Shaping a nanobody against a DUF2288 protein

The starting design is a 118-residue nanobody that rests against a mostly helical face of its target, a DUF2288 domain-containing protein from Burkholderiales.

Target sequence: MSKLQLTATDILRSRLNQETARLPFAELFRHFAAGSVVLVADGLDLVEVAVQFSQDNKTQVAQWMESGKIARASDQDAQKWVDQAQELWAVVVSPWVLVQENKASA

Starting nanobody: QVQLQESGGGLVQAGGSLRLSCAASGTIFSIYNMGWYRQAPGKERELVAGILSSGLTHYADSVKSRFTISRDNAKNTVYLQMNSLKPEDTAVYYCAAFNSDDPGKDYWGQGTQVTVSS

A model of the two together, with the target as the first chain:
């Protein structure tokens, strides 16, 4: 029964994992400039965070925001990425783009 | 609401320079993040240079050191100084404005043609 309830979530997780890509900041600039980029801490699984955003799990998202595990990317984050020519792992959950500097394994 | 009008495009010889301007009208220009994009025929629109309201700049690798983006908040204008132009810089150049308080709501100008002859 829990297995059947997770089938739709498992399909979503697989699709979001396939859609996760490593991108240069130039391709993220527009989304950052529009305030759409959310930075995910290295200790979280980026794809699992994307699943919760897609399912509109406001409680879990709020807990991550409050604990500092996710946050809207700051100008200081962007400055670092520009200075280091850093690529980021990215997945889109419209209107958000979730990014992570060091992808944790799923 | 933001309305953007590009100017300064034209025909120029390789090695030459142009300065593009983007005049913004509407509400508060100083809070907007700005970018210049370009699109050549048959290619996808690509970032050329961006400038945040904080002043932080970013450039595509293909234009780094040749192009300079700047903004003048008193004139509600963003500029792109293009030096050492190459034929591959030929494109329509678009000014864009982004509001971080309204994700996904971008404003774009009509574009200005830049043609670099060899």
């Amino acid at each position: 029964m829990s297995k059947l309830q997770l089938t739709a979530t498992d399909i979503l997780r697989s699709r979001l994992n396939q859609e996760t890509a490593r991108l240069p900041f130039a391709e993220l600039f527009r989304h950052f400039a529009a305030g759409s980029v959310v930075l995910v801490a290295d200790g979280l699984d980026l794809v699992e965070v994307a699943v919760q955003f897609s399912q509109d799990n406001k409680t879990q998202v709020a807990q991550w925001m409050e604990s500092g595990k996710i946050a809207r990317a700051s100008d200081q984050d962007a400055q670092k990425w520009v200075d280091q020519a850093q690529e980021l792992w990215a997945v889109v959950v419209s209107p958000w783009v979730l990014v992570q500097e060091n992808k944790a394994s799923a | 609401q933001v309305q953007l009008q590009e100017s300064g495009g034209g025909l120029v010889q390789a090695g030459g320079s142009l300065r593009l301007s983007c005049a913004a009208s509407g509400t508060i220009f100083s809070i907007y993040n700005m970018g210049w994009y370009r699109q050549a025929p048959g290619k996808e629109r690509e970032l050329v240079a961006g400038i945040l309201s904080s002043g932080l700049t970013h450039y595509a690798d293909s234009v780094k050191s040749r192009f300079t983006i700047s903004r003048d908040n008193a004139k509600n204008t963003v500029y792109l100084q293009m030096n050492s132009l190459k034929p591959e810089d030929t494109a329509v150049y678009y000014c864009a404005a982004f509001n971080s308080d309204d994700p996904g709501k971008d404003y774009w100008g009509q574009g200005t043609q830049v043609t670099v002859s060899s």

Every structure and every effect on binding described here comes from computation, not experiment. Residues are numbered sequentially along each chain, rather than by an antibody scheme.

The binder's framework residue L47 lies against target A26 and F29, while N33 in its CDR1 hydrogen-bonds to the backbone of target A33. In CDR2, L52 meets target F29 and F32, S54 hydrogen-bonds to D75, L56 touches Q79, and H58 rests on F25 and V82. In CDR3, F98 covers target R30, A33 and A34, and S100 makes a backbone hydrogen bond to R72. Each round alters the parent sequence, meaning the best design so far, and is compared with it.

1. Binder D106, in CDR3, only grazes target R30 and A34. What happens to predicted affinity with D106->E? It rises, and the swap is carried forward. E106 forms a salt bridge with R30, probably because the extra methylene brings its negative charge within reach. Nearby, binder P103 gains contact with target W96, and binder G104 makes a backbone hydrogen bond to target S36.

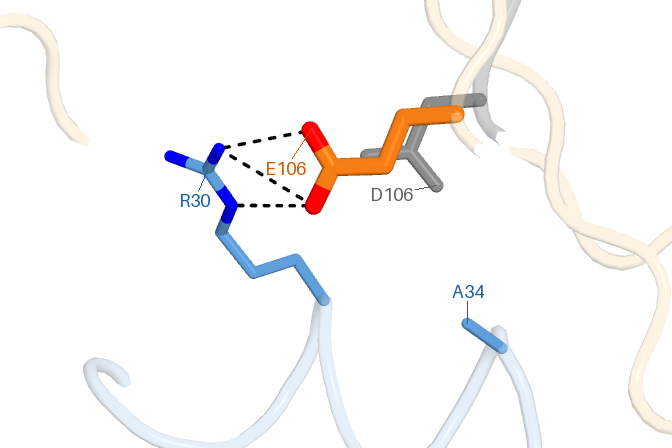
D106->E beside target R30 and A34, with the old side chain in gray, the new one in orange and target residues in blue. Here and below, any dashes link polar atoms that lie close in one sampled model; the text follows the consensus of the predictions, so the two can differ.

2. In the same loop, N99 brushes target A33 and A34, and G104 has its bond to S36. Would you expect N99->G/G104->D to loosen the binder's hold? Yes, the modelled hold is far looser. G99 still brushes the alanines, but D104 finds no steady partner. Binder S100 loses its bond to R72, and P103 leaves target G35 and W96. Removing one glycine and adding another may reshape the loop, though neither swap can be blamed individually.

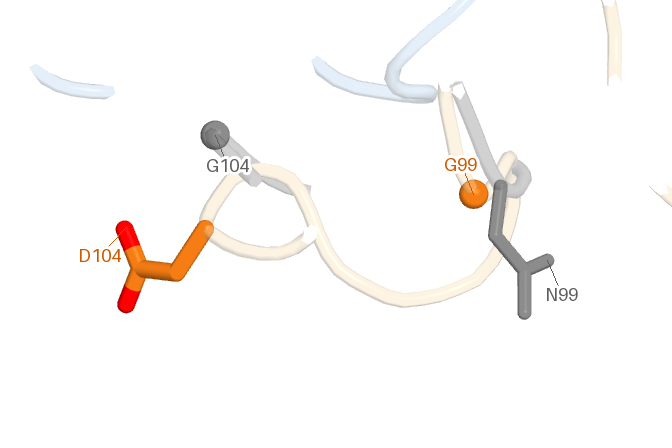
N99->G/G104->D, with the old binder laid onto the new pose and no target residue near enough to draw.

3. Binder I51, in CDR2, has only a glancing contact with target F29. Does I51->V impair binding? No, predicted binding is left about as it was, and the parent sequence stays. Valine touches F29 just as lightly, so the missing methyl group probably does little at the interface.

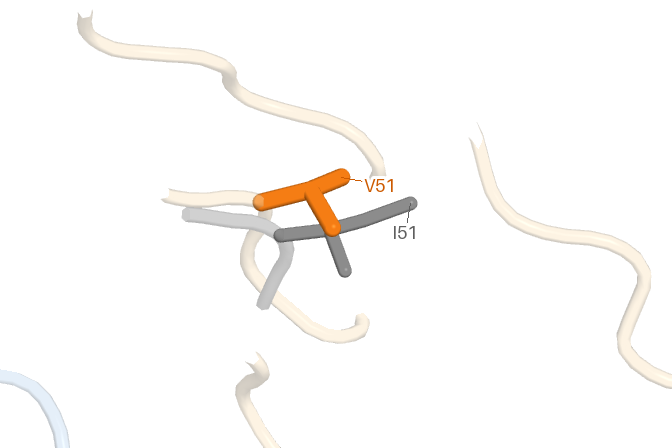
I51->V, with no target residue near enough to draw.

4. Binder L52 sits against target F29 and F32, and binder F98 against R30, A33 and A34. Would L52->V/F98->L be preferred over the parent sequence? No, the parent is predicted to bind far better. The variant cannot be placed on the target with confidence. Both swaps shrink hydrophobic side chains and may leave the helix poorly covered, but their effects cannot be separated.

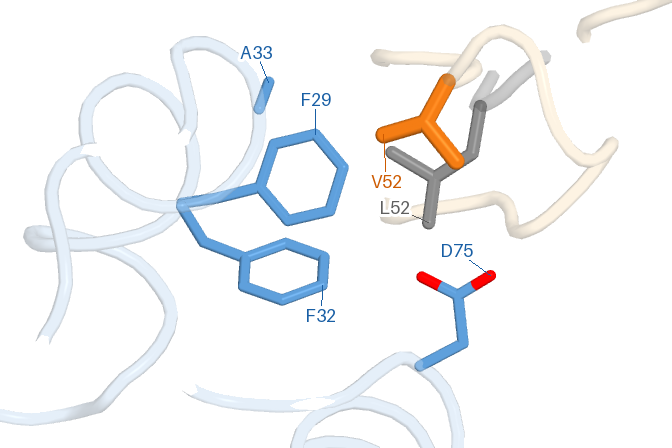
The L52->V swap of this pair, with target F29, F32, A33 and D75.

5. Binder S100 bonds to target R72 through its backbone. How does predicted affinity respond to S100->L? It falls sharply. The bond disappears, and leucine merely skims R72 and the stretch from F32 to G35. A bulky, nonpolar side chain may keep the backbone from settling at the end of this target helix.

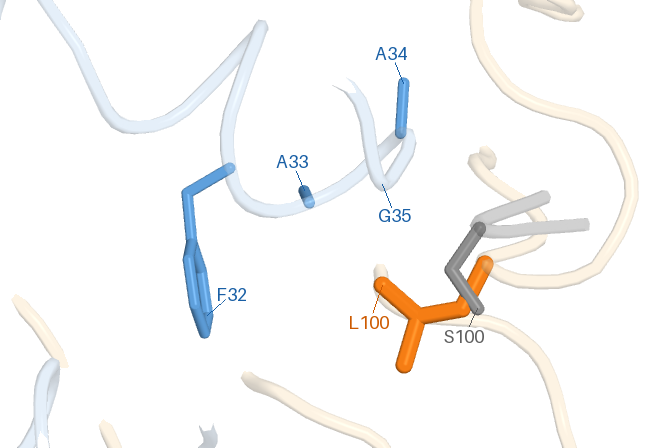
S100->L beside target F32, A33, A34 and G35.

6. Consider binder L52 alone, against the rings of target F29 and F32. Should L52->M loosen the hold? No, the computed hold is essentially unchanged, and leucine stays. Methionine keeps both phenylalanines and also reaches target A33. Flexible, nonpolar and similar in volume, it seems to fill the same space without any clear advantage.

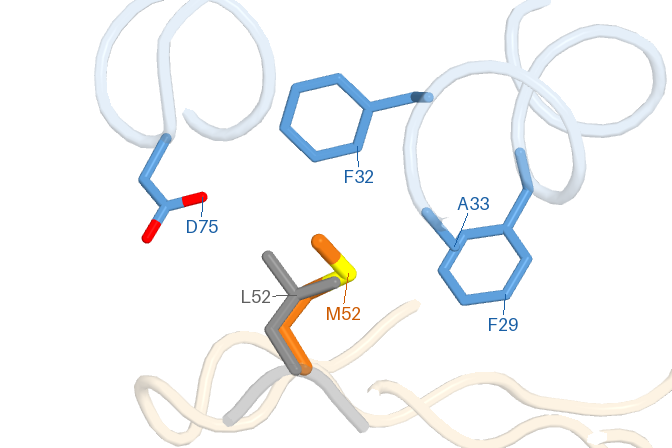
L52->M with target F29, F32, A33 and D75.

7. Binder S100 offers target R72 a backbone hydrogen bond. Is binding impaired by S100->A? No, it is predicted to remain about the same, and the parent sequence stands. Alanine preserves the bond, which suggests that the serine hydroxyl is dispensable as long as the main chain stays in place.

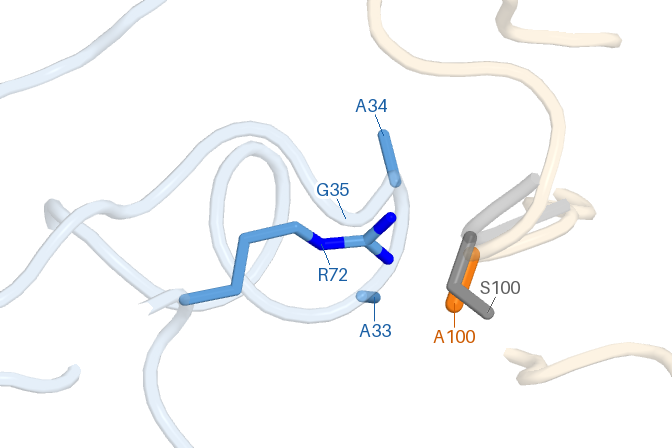
S100->A beside target A33, A34, G35 and R72.

8. Would L52->A, at the binder's contact with target F29 and F32, be preferred over the parent sequence? No, the parent binds far better in the prediction. A52 has no lasting contact with the target. A lone methyl group is apparently too short to reach the rings, so being nonpolar is not enough.

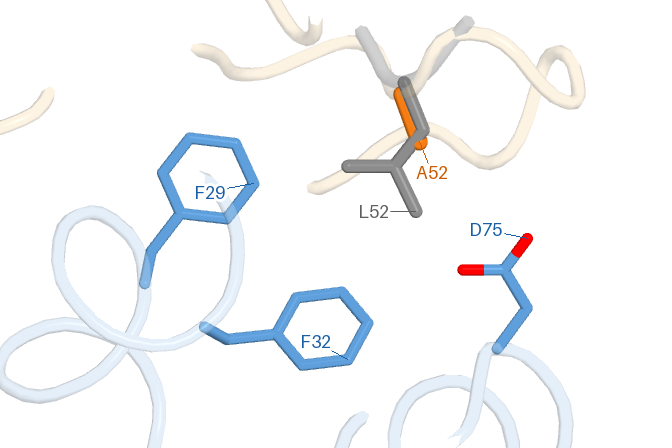
L52->A with target F29, F32 and D75.

9. What does L52->P, replacing the same leucine on target F29 and F32, do to predicted affinity? It drops steeply, and no reliable pose emerges. Proline lacks leucine's reach, restricts the backbone and removes an amide hydrogen, any of which could disturb the way CDR2 meets the target.

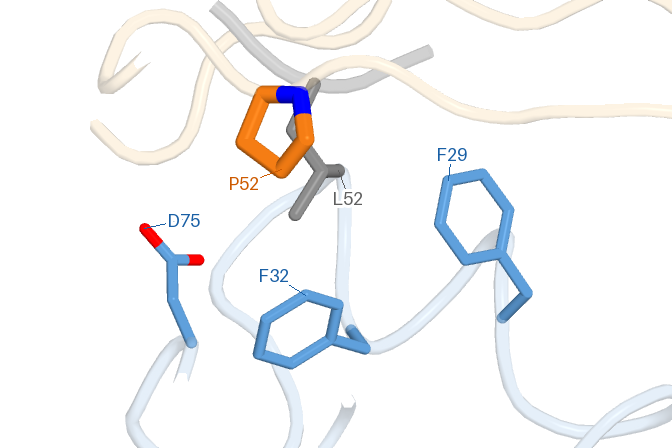
L52->P with target F29, F32 and D75.

10. Would you expect L52->N to loosen the hold that this binder position has on target F29 and F32? Yes, the predicted hold weakens greatly. Asparagine hydrogen-bonds to target D75 but no longer lies against the phenylalanines. Its outline resembles leucine's, yet the polar bond seems a poor exchange for covering two aromatic rings.

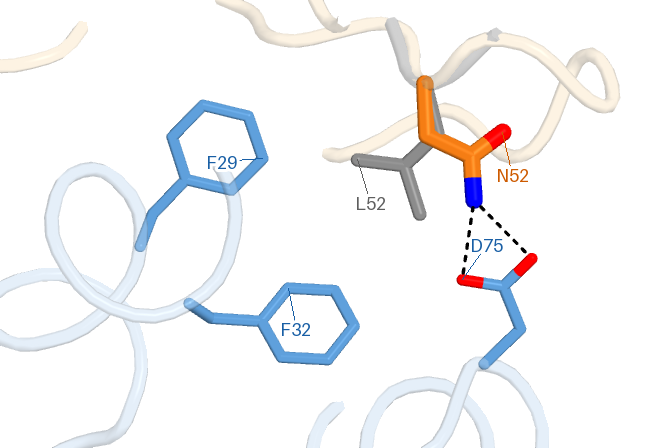
L52->N with target F29, F32 and D75.

11. Farther along CDR2, L56 touches target Q79, while T57 has no steady contact. Does L56->M/T57->I impair binding? No, predicted binding improves, and both swaps enter the parent sequence. M56 keeps Q79 and adds target F25 and A78, whereas I57 remains out of contact. Methionine's longer reach is a plausible explanation, but isoleucine could help indirectly, so the credit belongs to the pair.

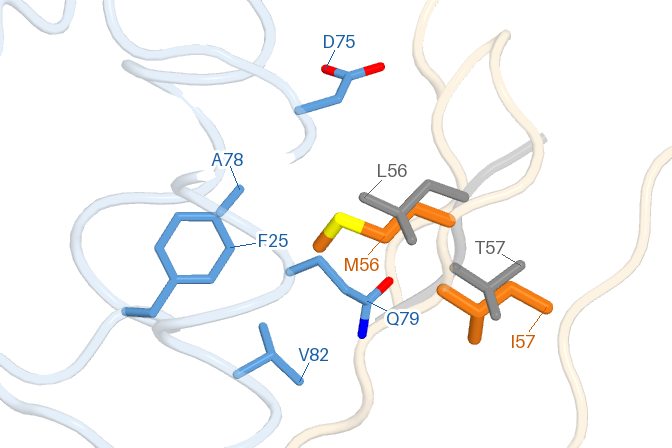
L56->M/T57->I with target F25, D75, A78, Q79 and V82.

12. Binder F98 spreads over target R30, A33 and A34. Would an F98->G variant be favored over the parent sequence? No, the parent's computed binding is far stronger. With glycine, the binder has no dependable placement. Small alanines and the aliphatic stem of an arginine offer a surface suited to a broad ring, and glycine probably leaves it bare while also making CDR3 more flexible.

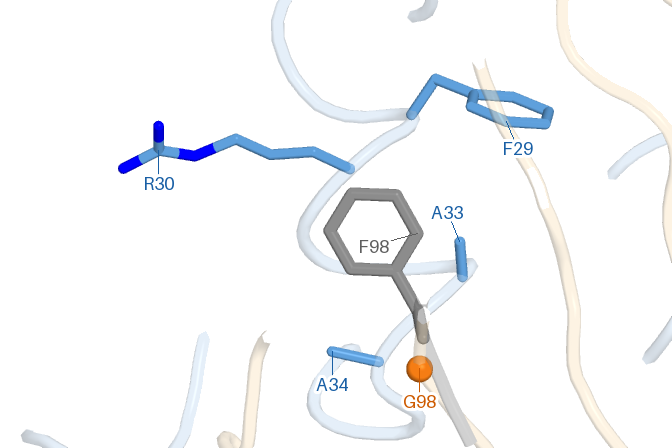
F98->G with target F29, R30, A33 and A34.

13. In the current parent sequence, binder S100 makes backbone hydrogen bonds to both target A33 and R72. How does S100->N change predicted affinity? It holds roughly steady, so serine stays. Asparagine keeps those bonds and adds one to the backbone of target G35, with no evident benefit. Since it is not much smaller than leucine, size alone is unlikely to explain round 5. This position seems to accept small or polar side chains that preserve the bond to R72.

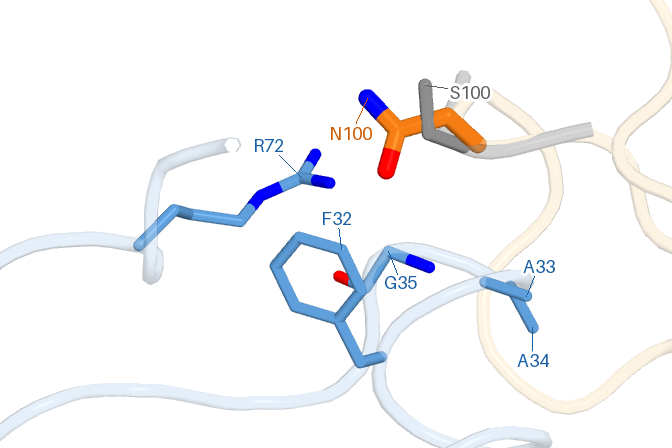
S100->N beside target F32, A33, A34, G35 and R72.

14. Binder L52 still lies on target F29 and F32. Would L52->Y loosen the hold? Yes, the modelled hold is much weaker. Tyrosine contacts both rings and A33, just as methionine does, but binder L47 loses target A26 and binder H58 loses target F25. The large, rigid ring may wedge the neighboring parts of the binder away.

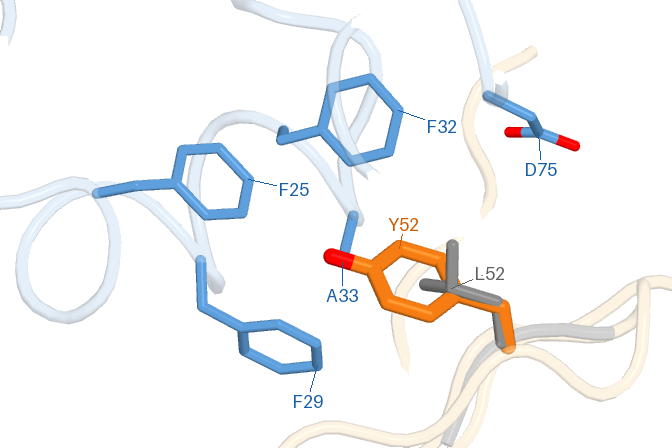
L52->Y with target F25, F29, F32, A33 and D75.

15. Binder I57 has no steady target contact, and H58 now rests on target F25, A26 and V82. Does I57->T/H58->Y impair binding? No, predicted binding stays about level, and neither swap is kept. T57 remains out of contact, and Y58 touches the same residues as histidine. Both swaps may be neutral, or one may offset the other.

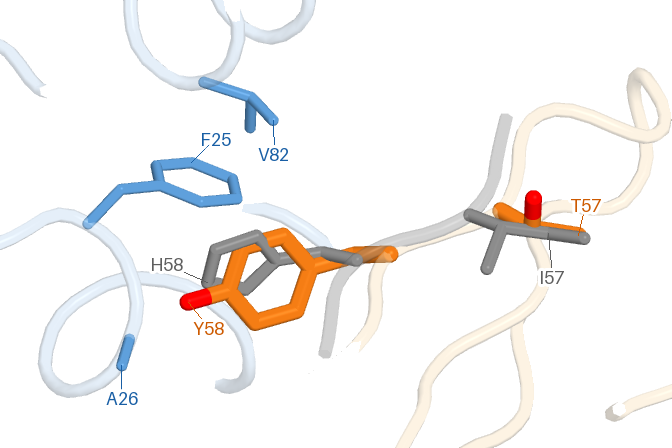
I57->T/H58->Y with target F25, A26 and V82.

16. Would H58->F, at the binder's contact with target F25, A26 and V82, be preferred over the parent sequence? Yes, it is predicted to bind better and becomes the new parent. F58 keeps F25 and V82 and takes up F29 and A78 in place of A26, while binder M56 trades target A78 for D75. A wholly nonpolar ring probably suits this hydrophobic patch better than histidine's polar one. Tyrosine's hydroxyl may offset that benefit, though the accompanying swap in round 15 leaves this uncertain.

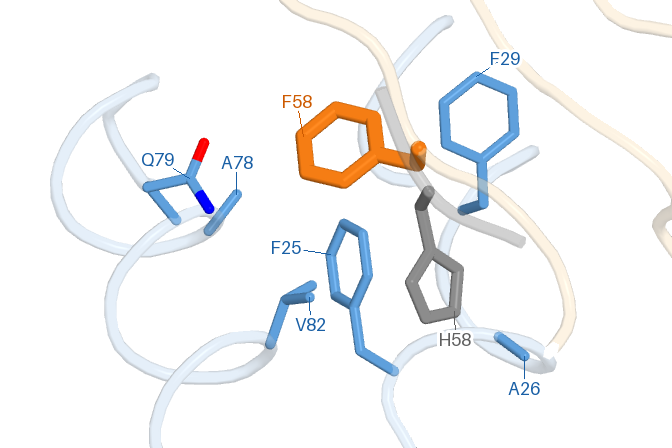
H58->F with target F25, A26, F29, A78, Q79 and V82.

17. Binder D101, in CDR3, has no consistent contact with the target. What becomes of predicted affinity with D101->A? It hardly moves, and the parent sequence is retained. Alanine finds no partner either, so the charge here appears to matter little to the interface.

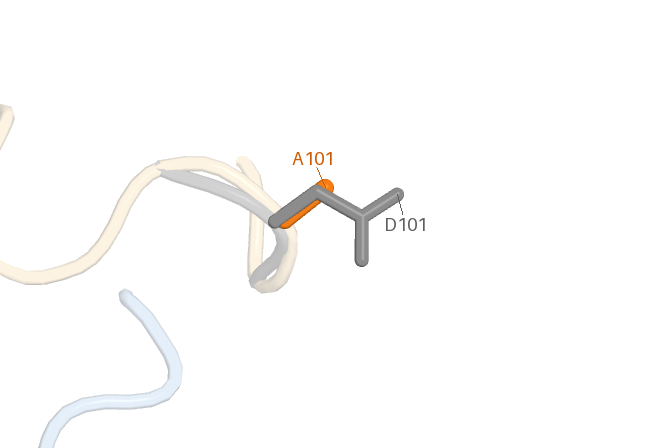
D101->A, with no target residue near enough to draw.

The best design overall is the one from round 16, carrying L56->M/T57->I/H58->F/D106->E. It is predicted to bind far better than the starting design, with a confidently modelled interface in which framework Y37 also lies against target R30 and hydrogen-bonds to its backbone.

Final nanobody: QVQLQESGGGLVQAGGSLRLSCAASGTIFSIYNMGWYRQAPGKERELVAGILSSGMIFYADSVKSRFTISRDNAKNTVYLQMNSLKPEDTAVYYCAAFNSDDPGKEYWGQGTQVTVSS

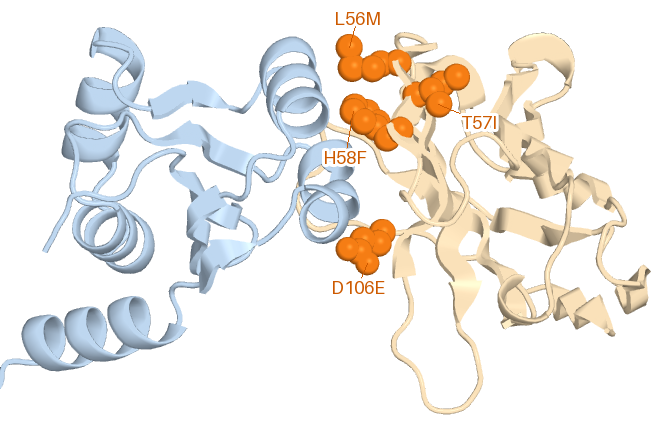
The whole final complex, with the target in pale blue, the binder in pale orange and the side chains that differ from the start as orange spheres.

What, then, does this target want from a binder? The predictions favor close nonpolar cover of its helical face. That means leucine or methionine at binder position 52 against target F29 and F32, and phenylalanine at 58 against F25, F29, A78 and V82. They also favor keeping phenylalanine at 98 over R30, A33 and A34, and pairing methionine at 56 with isoleucine at 57.

Among the polar contacts, the predictions favor glutamate at binder position 106 to reach target R30, and a CDR3 that keeps its backbone bonds to R72 and S36. Serine, alanine and asparagine all serve at 100, while the swaps tried at 51 and 101 make little difference. The predictions argue against alanine, proline, asparagine or tyrosine at 52, glycine at 98, leucine at 100, and the pairs L52->V/F98->L and N99->G/G104->D. An added contact is not enough in itself, particularly when it comes at the cost of those already in place.